# Fitting an antibody to a thioredoxin-like domain, swap by swap

The target is a thioredoxin-like fold domain-containing protein from a Dehalococcoidia bacterium, possibly just one domain of it. The site spans a stretch of strand, the helices on either side and their neighbouring loops.

Target sequence: MAQRELYLYVVDGCETCQRARARLESCKTIAARGTLVVRSLSEPSTKRPAALVGVPSVMLEGEIIAMGTPDCCAVGALLAAMDRE

The binder is an antibody Fv, made of heavy and light variable domains.

Starting binder: VH: EVQLQESGPSLVKPSQTLSLTCSVTGDSIRSGLWSWIRKFPGNKLEYMGYIFRSGNALYHPSLKSRISITRDTSKNQHYLQLSSVTTEDTATYYCANLLESYWGEGTLVTVSA VL: DIVLTQSPATLSVTPGDSVSLSCRASQSIDNQLHWYQQKSHESPRLLIKYAKTRESGIPSRFSGSGSGTDFTLSINSVETEDFGMYFCQQNDNYPFTFGGGTKLEIK

Co-folded model of the target and the binder:
């Protein structure tokens, strides 16, 4: 069974990033279907994806699927649809 | 160079379904986020929804009972359907890529008896 | 829903004037505020993203400032091609919303 990894890209001191992280970490529809991985661009070792246009952004399989403070229901619905494939 | 073009009827009667096509050239609709936005008389803009790479869509909560956004990757097109229209749905409809500078030319749809 | 209130609704100026357009958010949206220009019979064009970052190809006379709830688009020395509508847009929280717009018109 493949576990899907959602990458949340953030920077230090970003207020919207903190809200996005808190919302996604509390999102049971995501926890049921995948793993949230927080990546800070403030860390020198973090590679910036070419598709990234700003923070916070949520990426799945190399594609931006949300920006700002994400909607848990929408992200959960996307993950559910991908599992049926 | 990415280009977007809306097409569909310019006049729709109340209670009917508004159906529009966005044709994309210069990029594949399998990449990025492709959205529909409308501008009402009086210059108010509304973000209607967008379609993901998976083919699933996210809709504005006020529209979610009447809206469908779909695609055909072989034709490189995505579609808007808005059911049960009223005169309040009269607007210019745009397709766009999310937070990129690619927008269609827009198409005016008038809902009138 | 986050409400973006733009003022003034209309701003009448002579080319060469410098102007400021206001966008006020109903709650803090940090820097998640973007500015679009829409000229007559054209599609919107992204000018400024994330409050302050000018999009590629946008003239330096456009600049953005602000964070939290109060944001400003500044145009130094307005040119004739700058007349049209200006909208702010937020992506801090779902659903994404636009301001009501400011019309920049020739005096």
């Amino acid at each position: 069974m493949a576990q899907r990894e959602l990458y949340l890209y953030v920077v230090d001191g970003c207020e919207t990033c903190q809200r996005a992280r808190a919302r996604l970490e509390s999102c049971k529809t995501i926890a049921a279907r995948g793993t949230l991985v927080v990546r800070s661009l403030s860390e020198p070792s973090t590679k910036r994806p070419a598709a990234l246009v700003g923070v916070p952004s949520v990426m799945l399989e190399g594609e931006i699927i949300a920006m700002g403070t994400p909607d848990c229901c929408a992200v959960g619905a996307l993950l559910a649809a991908m599992d049926r494939e | 160079e990415v280009q977007l073009q809306e097409s569909g009827p310019s006049l729709v009667k109340p209670s009917q379904t508004l159906s529009l096509t966005c044709s994309v050239t210069g990029d594949s609709i399998r990449s990025g986020l492709w959205s529909w936005i409308r501008k009402f008389p009086g210059n108010k803009l509304e973000y209607m929804g967008y379609i993901f790479r998976s083919g699933n869509a996210l809709y504005h909560p006020s529209l979610k009972s009447r809206i469908s956004i779909t695609r055909d990757t072989s034709k490189n097109q995505h579609y808007l359907q808005l059911s049960s229209v009223t005169t309040e749905d009269t607007a210019t409809y745009y397709c766009a890529n999310l937070l990129e500078s690619y927008w269609g030319e827009g198409t005016l749809v008038t809902v009138s008896a | 829903d986050i409400v973006l209130t733009q003022s003034p609704a209309t701003l009448s100026v002579t080319p060469g004037d410098s102007v400021s357009l206001s966008c006020r958010a109903s709650q803090s949206i940090d820097n998640q505020l973007h500015w679009y220009q829409q000229k007559s019979h054209e599609s919107p064009r992204l000018l400024i993203k994330y409050a302050k970052t000018r999009e590629s190809g946008i003239p330096s006379r456009f600049s953005g400032s602000g964070s939290g709830t109060d944001f400003t688009l500044s145009i130094n020395s307005v040119e004739t091609e700058d007349f049209g509508m200006y909208f702010c847009q937020q992506n801090d929280n779902y659903p994404f919303t636009f301001g009501g717009g400011t019309k920049l018109e020739i005096k």

Binder residues carry H: or L:, target residues have no prefix, and numbering runs sequentially along each chain. Every structure and outcome here comes from a prediction model, with nothing measured in a lab.

At the start, the heavy chain rests on the target's Ile64, Met67, Ala74 and Leu78 and pairs with the charge of Glu63. The light chain makes mostly polar contacts around Thr16, Arg19, Arg23 and Thr69. Each variant is built on the running best and compared with it.

## The light-chain edge and CDR-H2

Against the target, the variant with L:Ile29→Val and L:Asn93→Ser is predicted to perform far worse than the starting design. L:Asn93 hydrogen-bonds to Arg23 and rests on Thr69, while L:Ile29 only grazes Thr16 and Arg19. The variant has no reliable docked structure. Serine may be too short to reach Arg23, but either swap could be responsible.

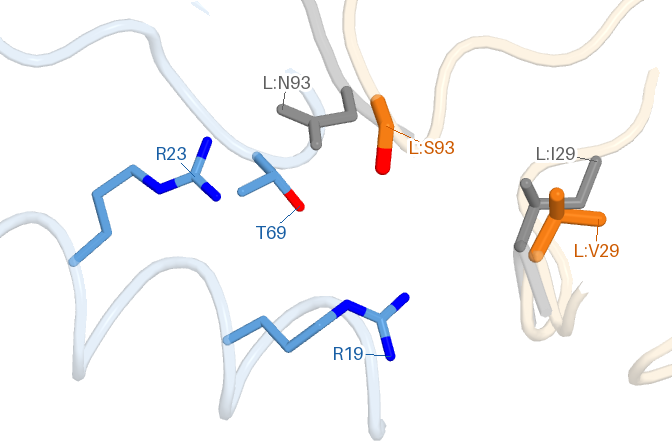
L:Ile29→Val and L:Asn93→Ser near Arg19, Arg23 and Thr69, with old side chains gray, new ones orange and target residues blue. Here and below, any dashes link polar atoms that lie close in one sampled model; some don't hold up in repeat predictions, and the text doesn't count them.

The H:Ser54→Arg variant is a much stronger predicted binder and becomes the running best. In CDR-H2, the heavy chain's second binding loop, serine hardly reaches Leu78. Arginine forms a salt bridge with Glu61 and lies against Met82. Its long, positively tipped side chain seems well suited to a place where acidic and hydrophobic groups meet.

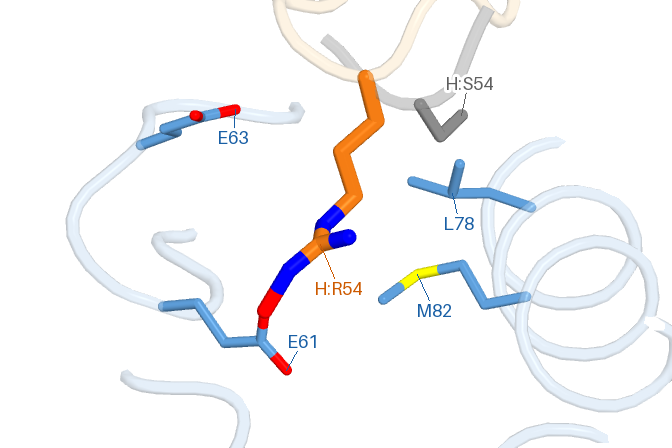
H:Ser54→Arg with Glu61, Glu63, Leu78 and Met82.

Predicted affinity for the variant with H:Arg30→Val and H:Arg53→His goes down. H:Arg30 brushes Ala50 and Ala51, whereas valine makes no lasting contact. Histidine leans on Glu63 just as H:Arg53 does in the running best. These small contact changes do little to explain the drop.

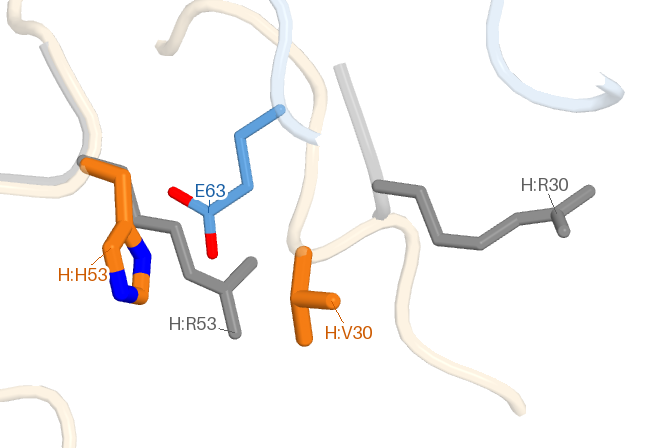
H:Arg30→Val and H:Arg53→His with Glu63, the old binder overlaid on the new pose.

Introducing H:Arg53→Lys and L:Asp92→Glu keeps predicted affinity about level, and neither is carried forward. Lysine stays against Glu63 and adds a salt bridge to it. In CDR-L3, glutamate retains aspartate's salt bridge with Arg19 and hydrogen bonds with Thr16 and Thr69, while making a little more contact with both threonines. Both swaps conserve charge, which may be why little changes.

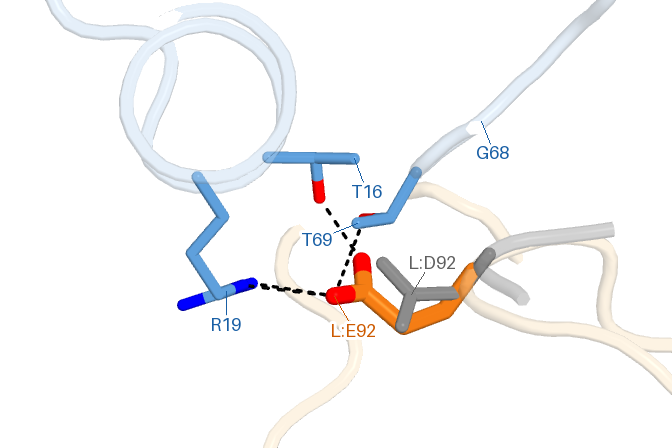
L:Asp92→Glu with Thr16, Arg19, Gly68 and Thr69.

When you put L:Asp30→Tyr into the binder, predicted affinity holds, so the aspartate stays. This CDR-L1 residue hydrogen-bonds to the backbone of Glu15 and Thr16, but sits close to Glu15's negative charge. Tyrosine loses both the bonds and the repulsion, and lies against Cys14 and Glu15. The gains and losses plausibly cancel.

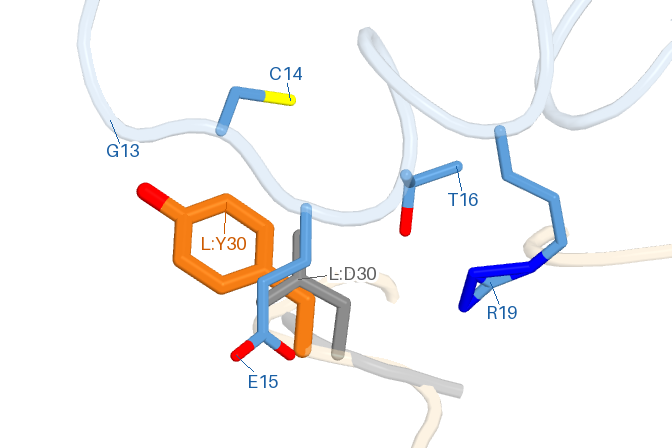
L:Asp30→Tyr beside Cys14, Glu15, Thr16 and Arg19.

## The Leu78 helix and CDR-L3

Pairing H:Asn56→Phe with L:Asp92→Glu is worth a look, because it improves predicted binding, and both swaps join the running best. Asparagine touches only Leu78, while phenylalanine covers Ala77, Leu78 and Ala81. L:Glu92 keeps the polar network as before. Nearby, H:Leu33 gains Ile65, H:Phe52 gains Ala74 and H:Arg53 leans toward Leu78, though H:Arg54 loses its bridge to Glu61. A ring lying over the helix's small alanines is the likelier source of the gain, but it is not tested alone.

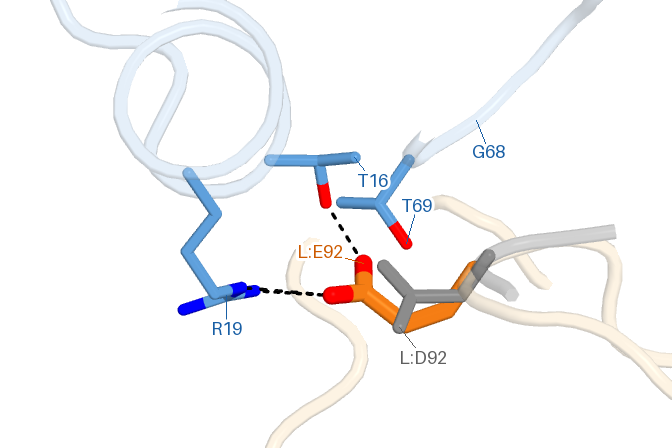
L:Asp92→Glu alongside Thr16, Arg19, Gly68 and Thr69.

The variant with H:Tyr50→Phe and L:Phe96→Tyr is predicted to perform worse than the running best. The heavy-chain ring loses its faint touch on Ile65, while the light-chain ring, previously just skimming Met67, hydrogen-bonds to that residue's backbone. H:Arg54 regains Glu61 but approaches the like-charged Arg4, and heavy-chain packing on Asp71, Ala74 and Leu78 thins. The new hydrogen bond apparently cannot pay for the rearrangement.

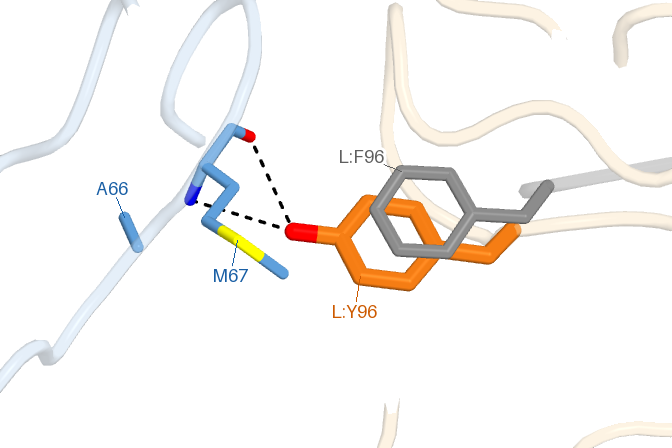
L:Phe96→Tyr next to Ala66 and Met67.

The variant with L:Asp30→Tyr and L:Phe96→Ile is a far weaker predicted binder. It cannot be placed on the target with confidence, so its contacts are unknown. L:Asp30→Tyr alone was neutral in an earlier background, which casts suspicion on L:Phe96→Ile. That ring scarcely meets Met67, but it may support the junction between the antibody's chains.

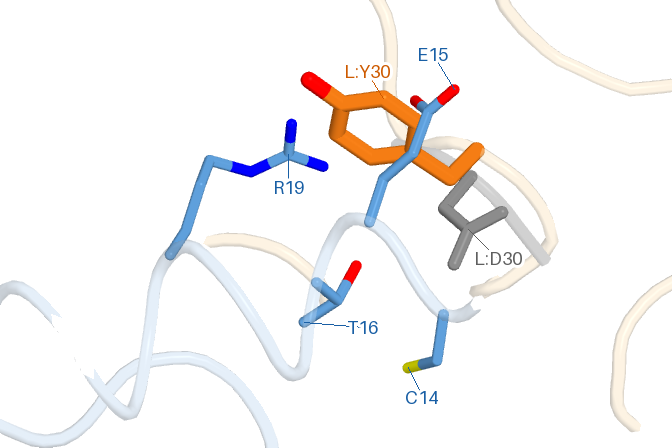
L:Asp30→Tyr with Cys14, Glu15, Thr16 and Arg19, the variant overlaid on the earlier design's pose.

Predicted affinity with L:Glu92→Asn and L:Asn93→His falls sharply. The original pair holds the salt bridge to Arg19 and hydrogen bonds to Thr16, Arg23 and Thr69, and the variant yields no trustworthy pose. Removing the negative charge opposite Arg19 is a plausible cause, as is fitting a bulkier ring beside Arg23.

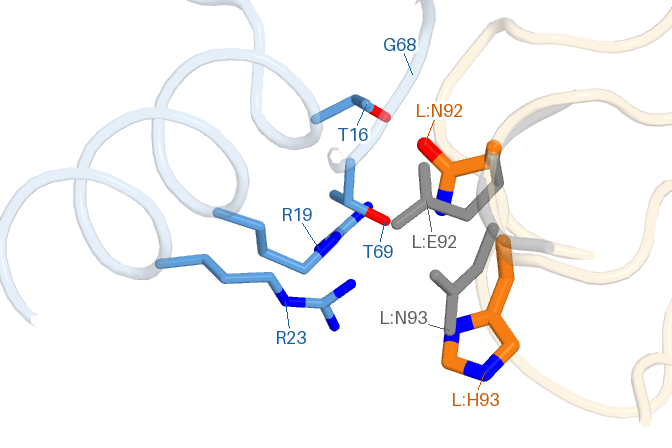
L:Glu92→Asn and L:Asn93→His with Thr16, Arg19, Arg23 and Thr69, the variant overlaid on the earlier design's pose.

## Between strand and helix

Introducing H:Arg53→Leu and L:Asn91→Ser raises predicted affinity, and this becomes the running best. Arginine bridges to Glu63 and touches Leu78. Leucine gives up the bridge and nestles among Leu60, Glu61, Glu63, Ile65 and Leu78. Meanwhile, H:Arg54 recovers Glu61 and H:Glu100 meets Val53, while H:Leu58 leaves Ala74. L:Ser91 only grazes Met67 and Gly68, as asparagine did. Hydrophobic filling at H:53 therefore looks like the main benefit, although the swaps are not separated.

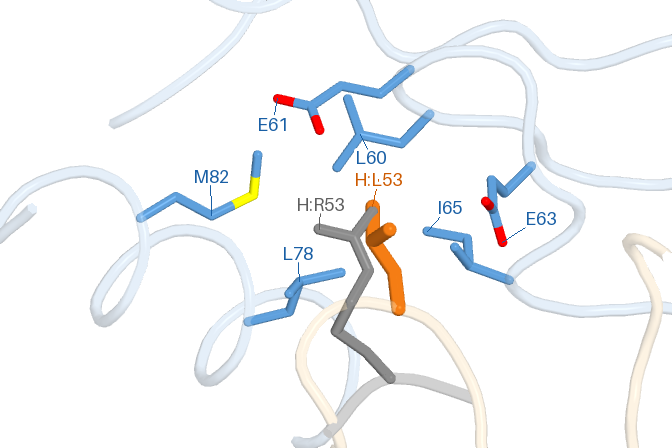
H:Arg53→Leu among Leu60, Glu61, Glu63, Ile65, Leu78 and Met82.

When you put H:Phe52→Tyr and H:Arg54→Asn into the binder, predicted affinity falls. Tyrosine keeps phenylalanine's contacts with Ile65 and Leu78. H:Arg54, by now, bridges to Glu61 and Glu85 and lies along Leu78 and Met82, whereas asparagine just brushes Met82. Contacts with Val53, Ile65 and Asp71 fade elsewhere. Losing arginine's reach and charge is the likely cost, consistent with its earlier advantage over serine.

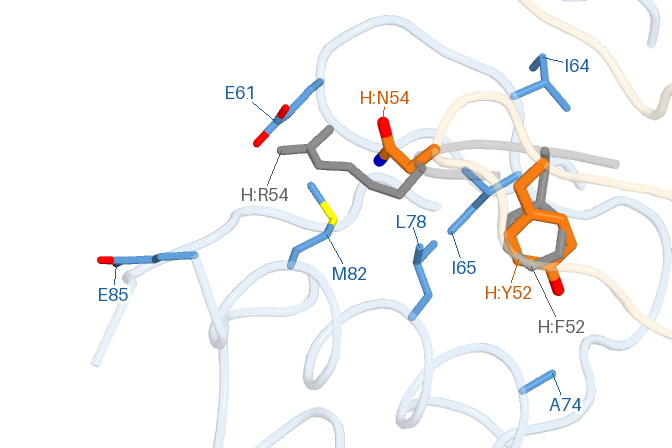
H:Phe52→Tyr and H:Arg54→Asn with Glu61, Ile65, Leu78, Met82 and Glu85.

The combination of H:Phe56→Leu and L:Tyr50→Ile is worth a look, because it severely impairs predicted binding. Leucine keeps Leu78 but no longer covers Ala77 or Ala81. In CDR-L2, tyrosine rests on Gly54, while isoleucine finds no stable contact. Other contacts with Val53, Met67 and Thr69 also disappear. Both swaps trade a flat ring for a branched chain, which probably covers these shallow surfaces less well.

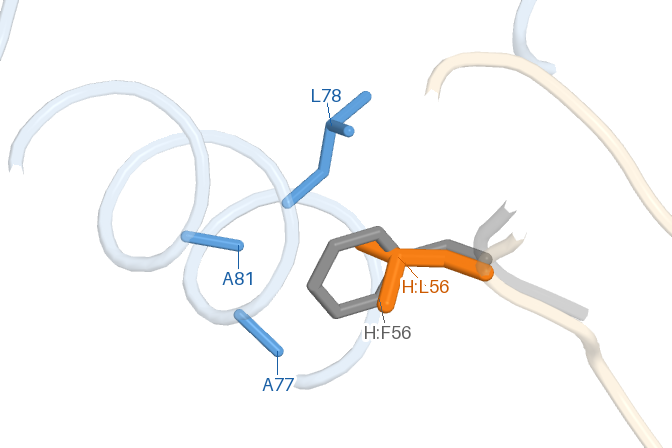
H:Phe56→Leu against Ala77, Leu78 and Ala81.

## The strand edge and the Gly54 loop

Against the target, the H:Gly32→Ser variant is predicted to perform on par with the running best, and glycine stays. In CDR-H1, glycine skims Ile64, and serine skims Glu63 as well. Neighbouring H:Ser31 gains a hydrogen bond to Glu63, while H:Glu100 slips off Val53. There seems to be room for a small side chain, but little reward.

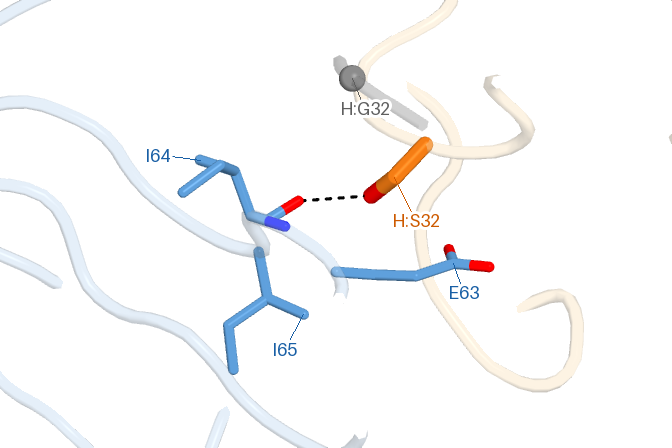
H:Gly32→Ser near Glu63, Ile64 and Ile65, the old binder overlaid on the new pose.

The L:Tyr50→Phe variant is about the same as the running best in predicted binding, and is not kept. Both rings lie on Gly54, where the lack of a side chain exposes the backbone. The hydroxyl appears dispensable, suggesting that the ring supplies the useful contact.

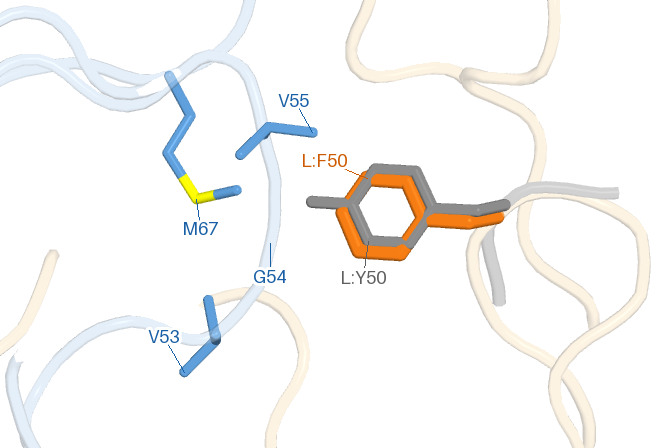
L:Tyr50→Phe with Val53, Gly54, Val55 and Met67.

Predicted affinity with H:Glu100→Ser and L:Glu92→Asp stays about the same, leaving the running best unchanged. In CDR-H3, serine gives up glutamate's contact with Val53. Aspartate packs less on Thr16 but preserves the Arg19 bridge and the hydrogen bonds to Thr16 and Thr69. L:Ser28 gains a bond to Glu15 as L:Asn93 loses one to Thr69. Either acid seems to serve at L:92, and the Val53 contact looks minor.

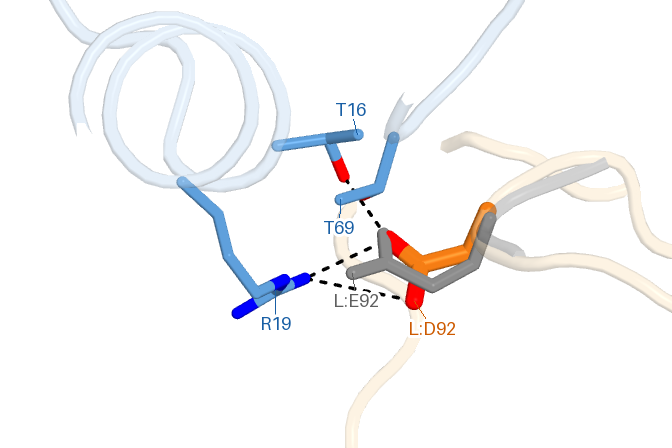
L:Glu92→Asp with Thr16, Arg19 and Thr69.

## Around Met67 and Glu61

Introducing H:Tyr50→Val and H:Leu98→Ala greatly lowers predicted affinity. Tyrosine lightly touches Ile65 and Ala66, and leucine presses on Met67, but neither smaller replacement holds a contact. H:Arg54 also stops packing on Glu85, and H:Glu100 leaves Val53. Shrinking both residues probably leaves a gap over the strand, and may loosen the binder's own loops.

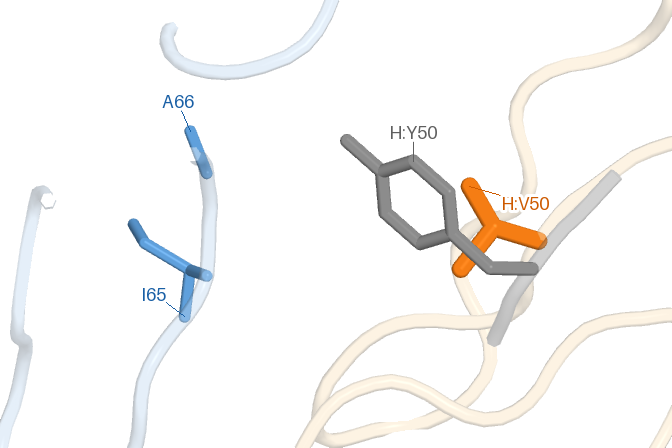
H:Tyr50→Val near Ile65 and Ala66.

When you put H:Arg54→His and L:Tyr50→Gln into the binder, predicted affinity drops steeply. No dependable pose emerges to compare with arginine's salt bridges or tyrosine's contact with Gly54. Histidine is shorter than arginine and mostly uncharged, and glutamine has no ring, so either swap could plausibly do the damage.

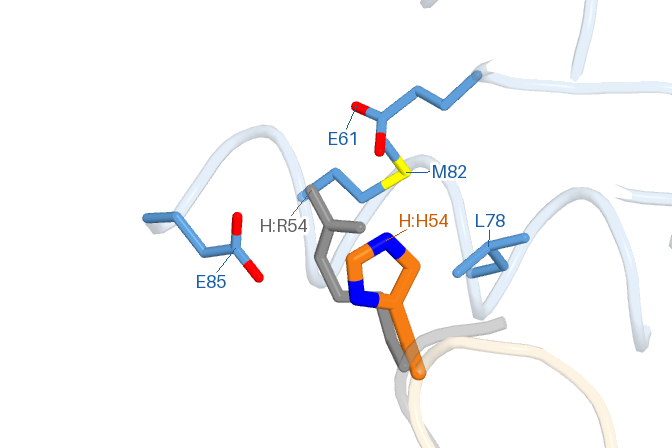
H:Arg54→His with Glu61, Leu78, Met82 and Glu85, the variant overlaid on the earlier design's pose.

## What this target wants

The best design overall carries H:Arg53→Leu, H:Ser54→Arg, H:Asn56→Phe, L:Asn91→Ser and L:Asp92→Glu. It is predicted to bind far better than the starting design, with a confidently modelled interface.

Final binder: VH: EVQLQESGPSLVKPSQTLSLTCSVTGDSIRSGLWSWIRKFPGNKLEYMGYIFLRGFALYHPSLKSRISITRDTSKNQHYLQLSSVTTEDTATYYCANLLESYWGEGTLVTVSA VL: DIVLTQSPATLSVTPGDSVSLSCRASQSIDNQLHWYQQKSHESPRLLIKYAKTRESGIPSRFSGSGSGTDFTLSINSVETEDFGMYFCQQSENYPFTFGGGTKLEIK

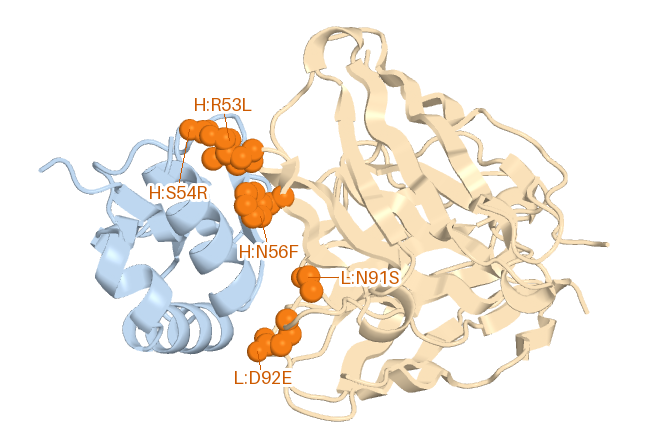
The whole final complex, with the target pale blue, the binder pale orange and side chains that differ from the start as orange spheres.

In CDR-H2, the predictions favor leucine at H:53 among Leu60, Ile65 and Leu78, a long positive side chain at H:54 reaching Glu61 and Glu85, and an aromatic ring at H:56 over Ala77 and Ala81. Only the H:54 gain comes from a single swap. H:Leu33, H:Phe52 and H:Leu98 complete the hydrophobic cover from Ile64 to Met67.

On the light chain, they favor either acid at L:92 facing Arg19, asparagine at L:93 bonding to Arg23 and Thr69, and tyrosine or phenylalanine at L:50 against Gly54. L:30, H:32 and H:100 tolerate the swaps tried in at least one variant.

The predictions argue against shortening H:Arg54, neutralizing L:92, replacing L:Asn93 or shrinking H:Leu98. They also discourage replacing the rings at H:50, H:56, L:50 and L:96 with non-aromatic side chains, even where a ring makes little target contact. These warnings rest mostly on paired swaps, so the blame on any one position remains an inference.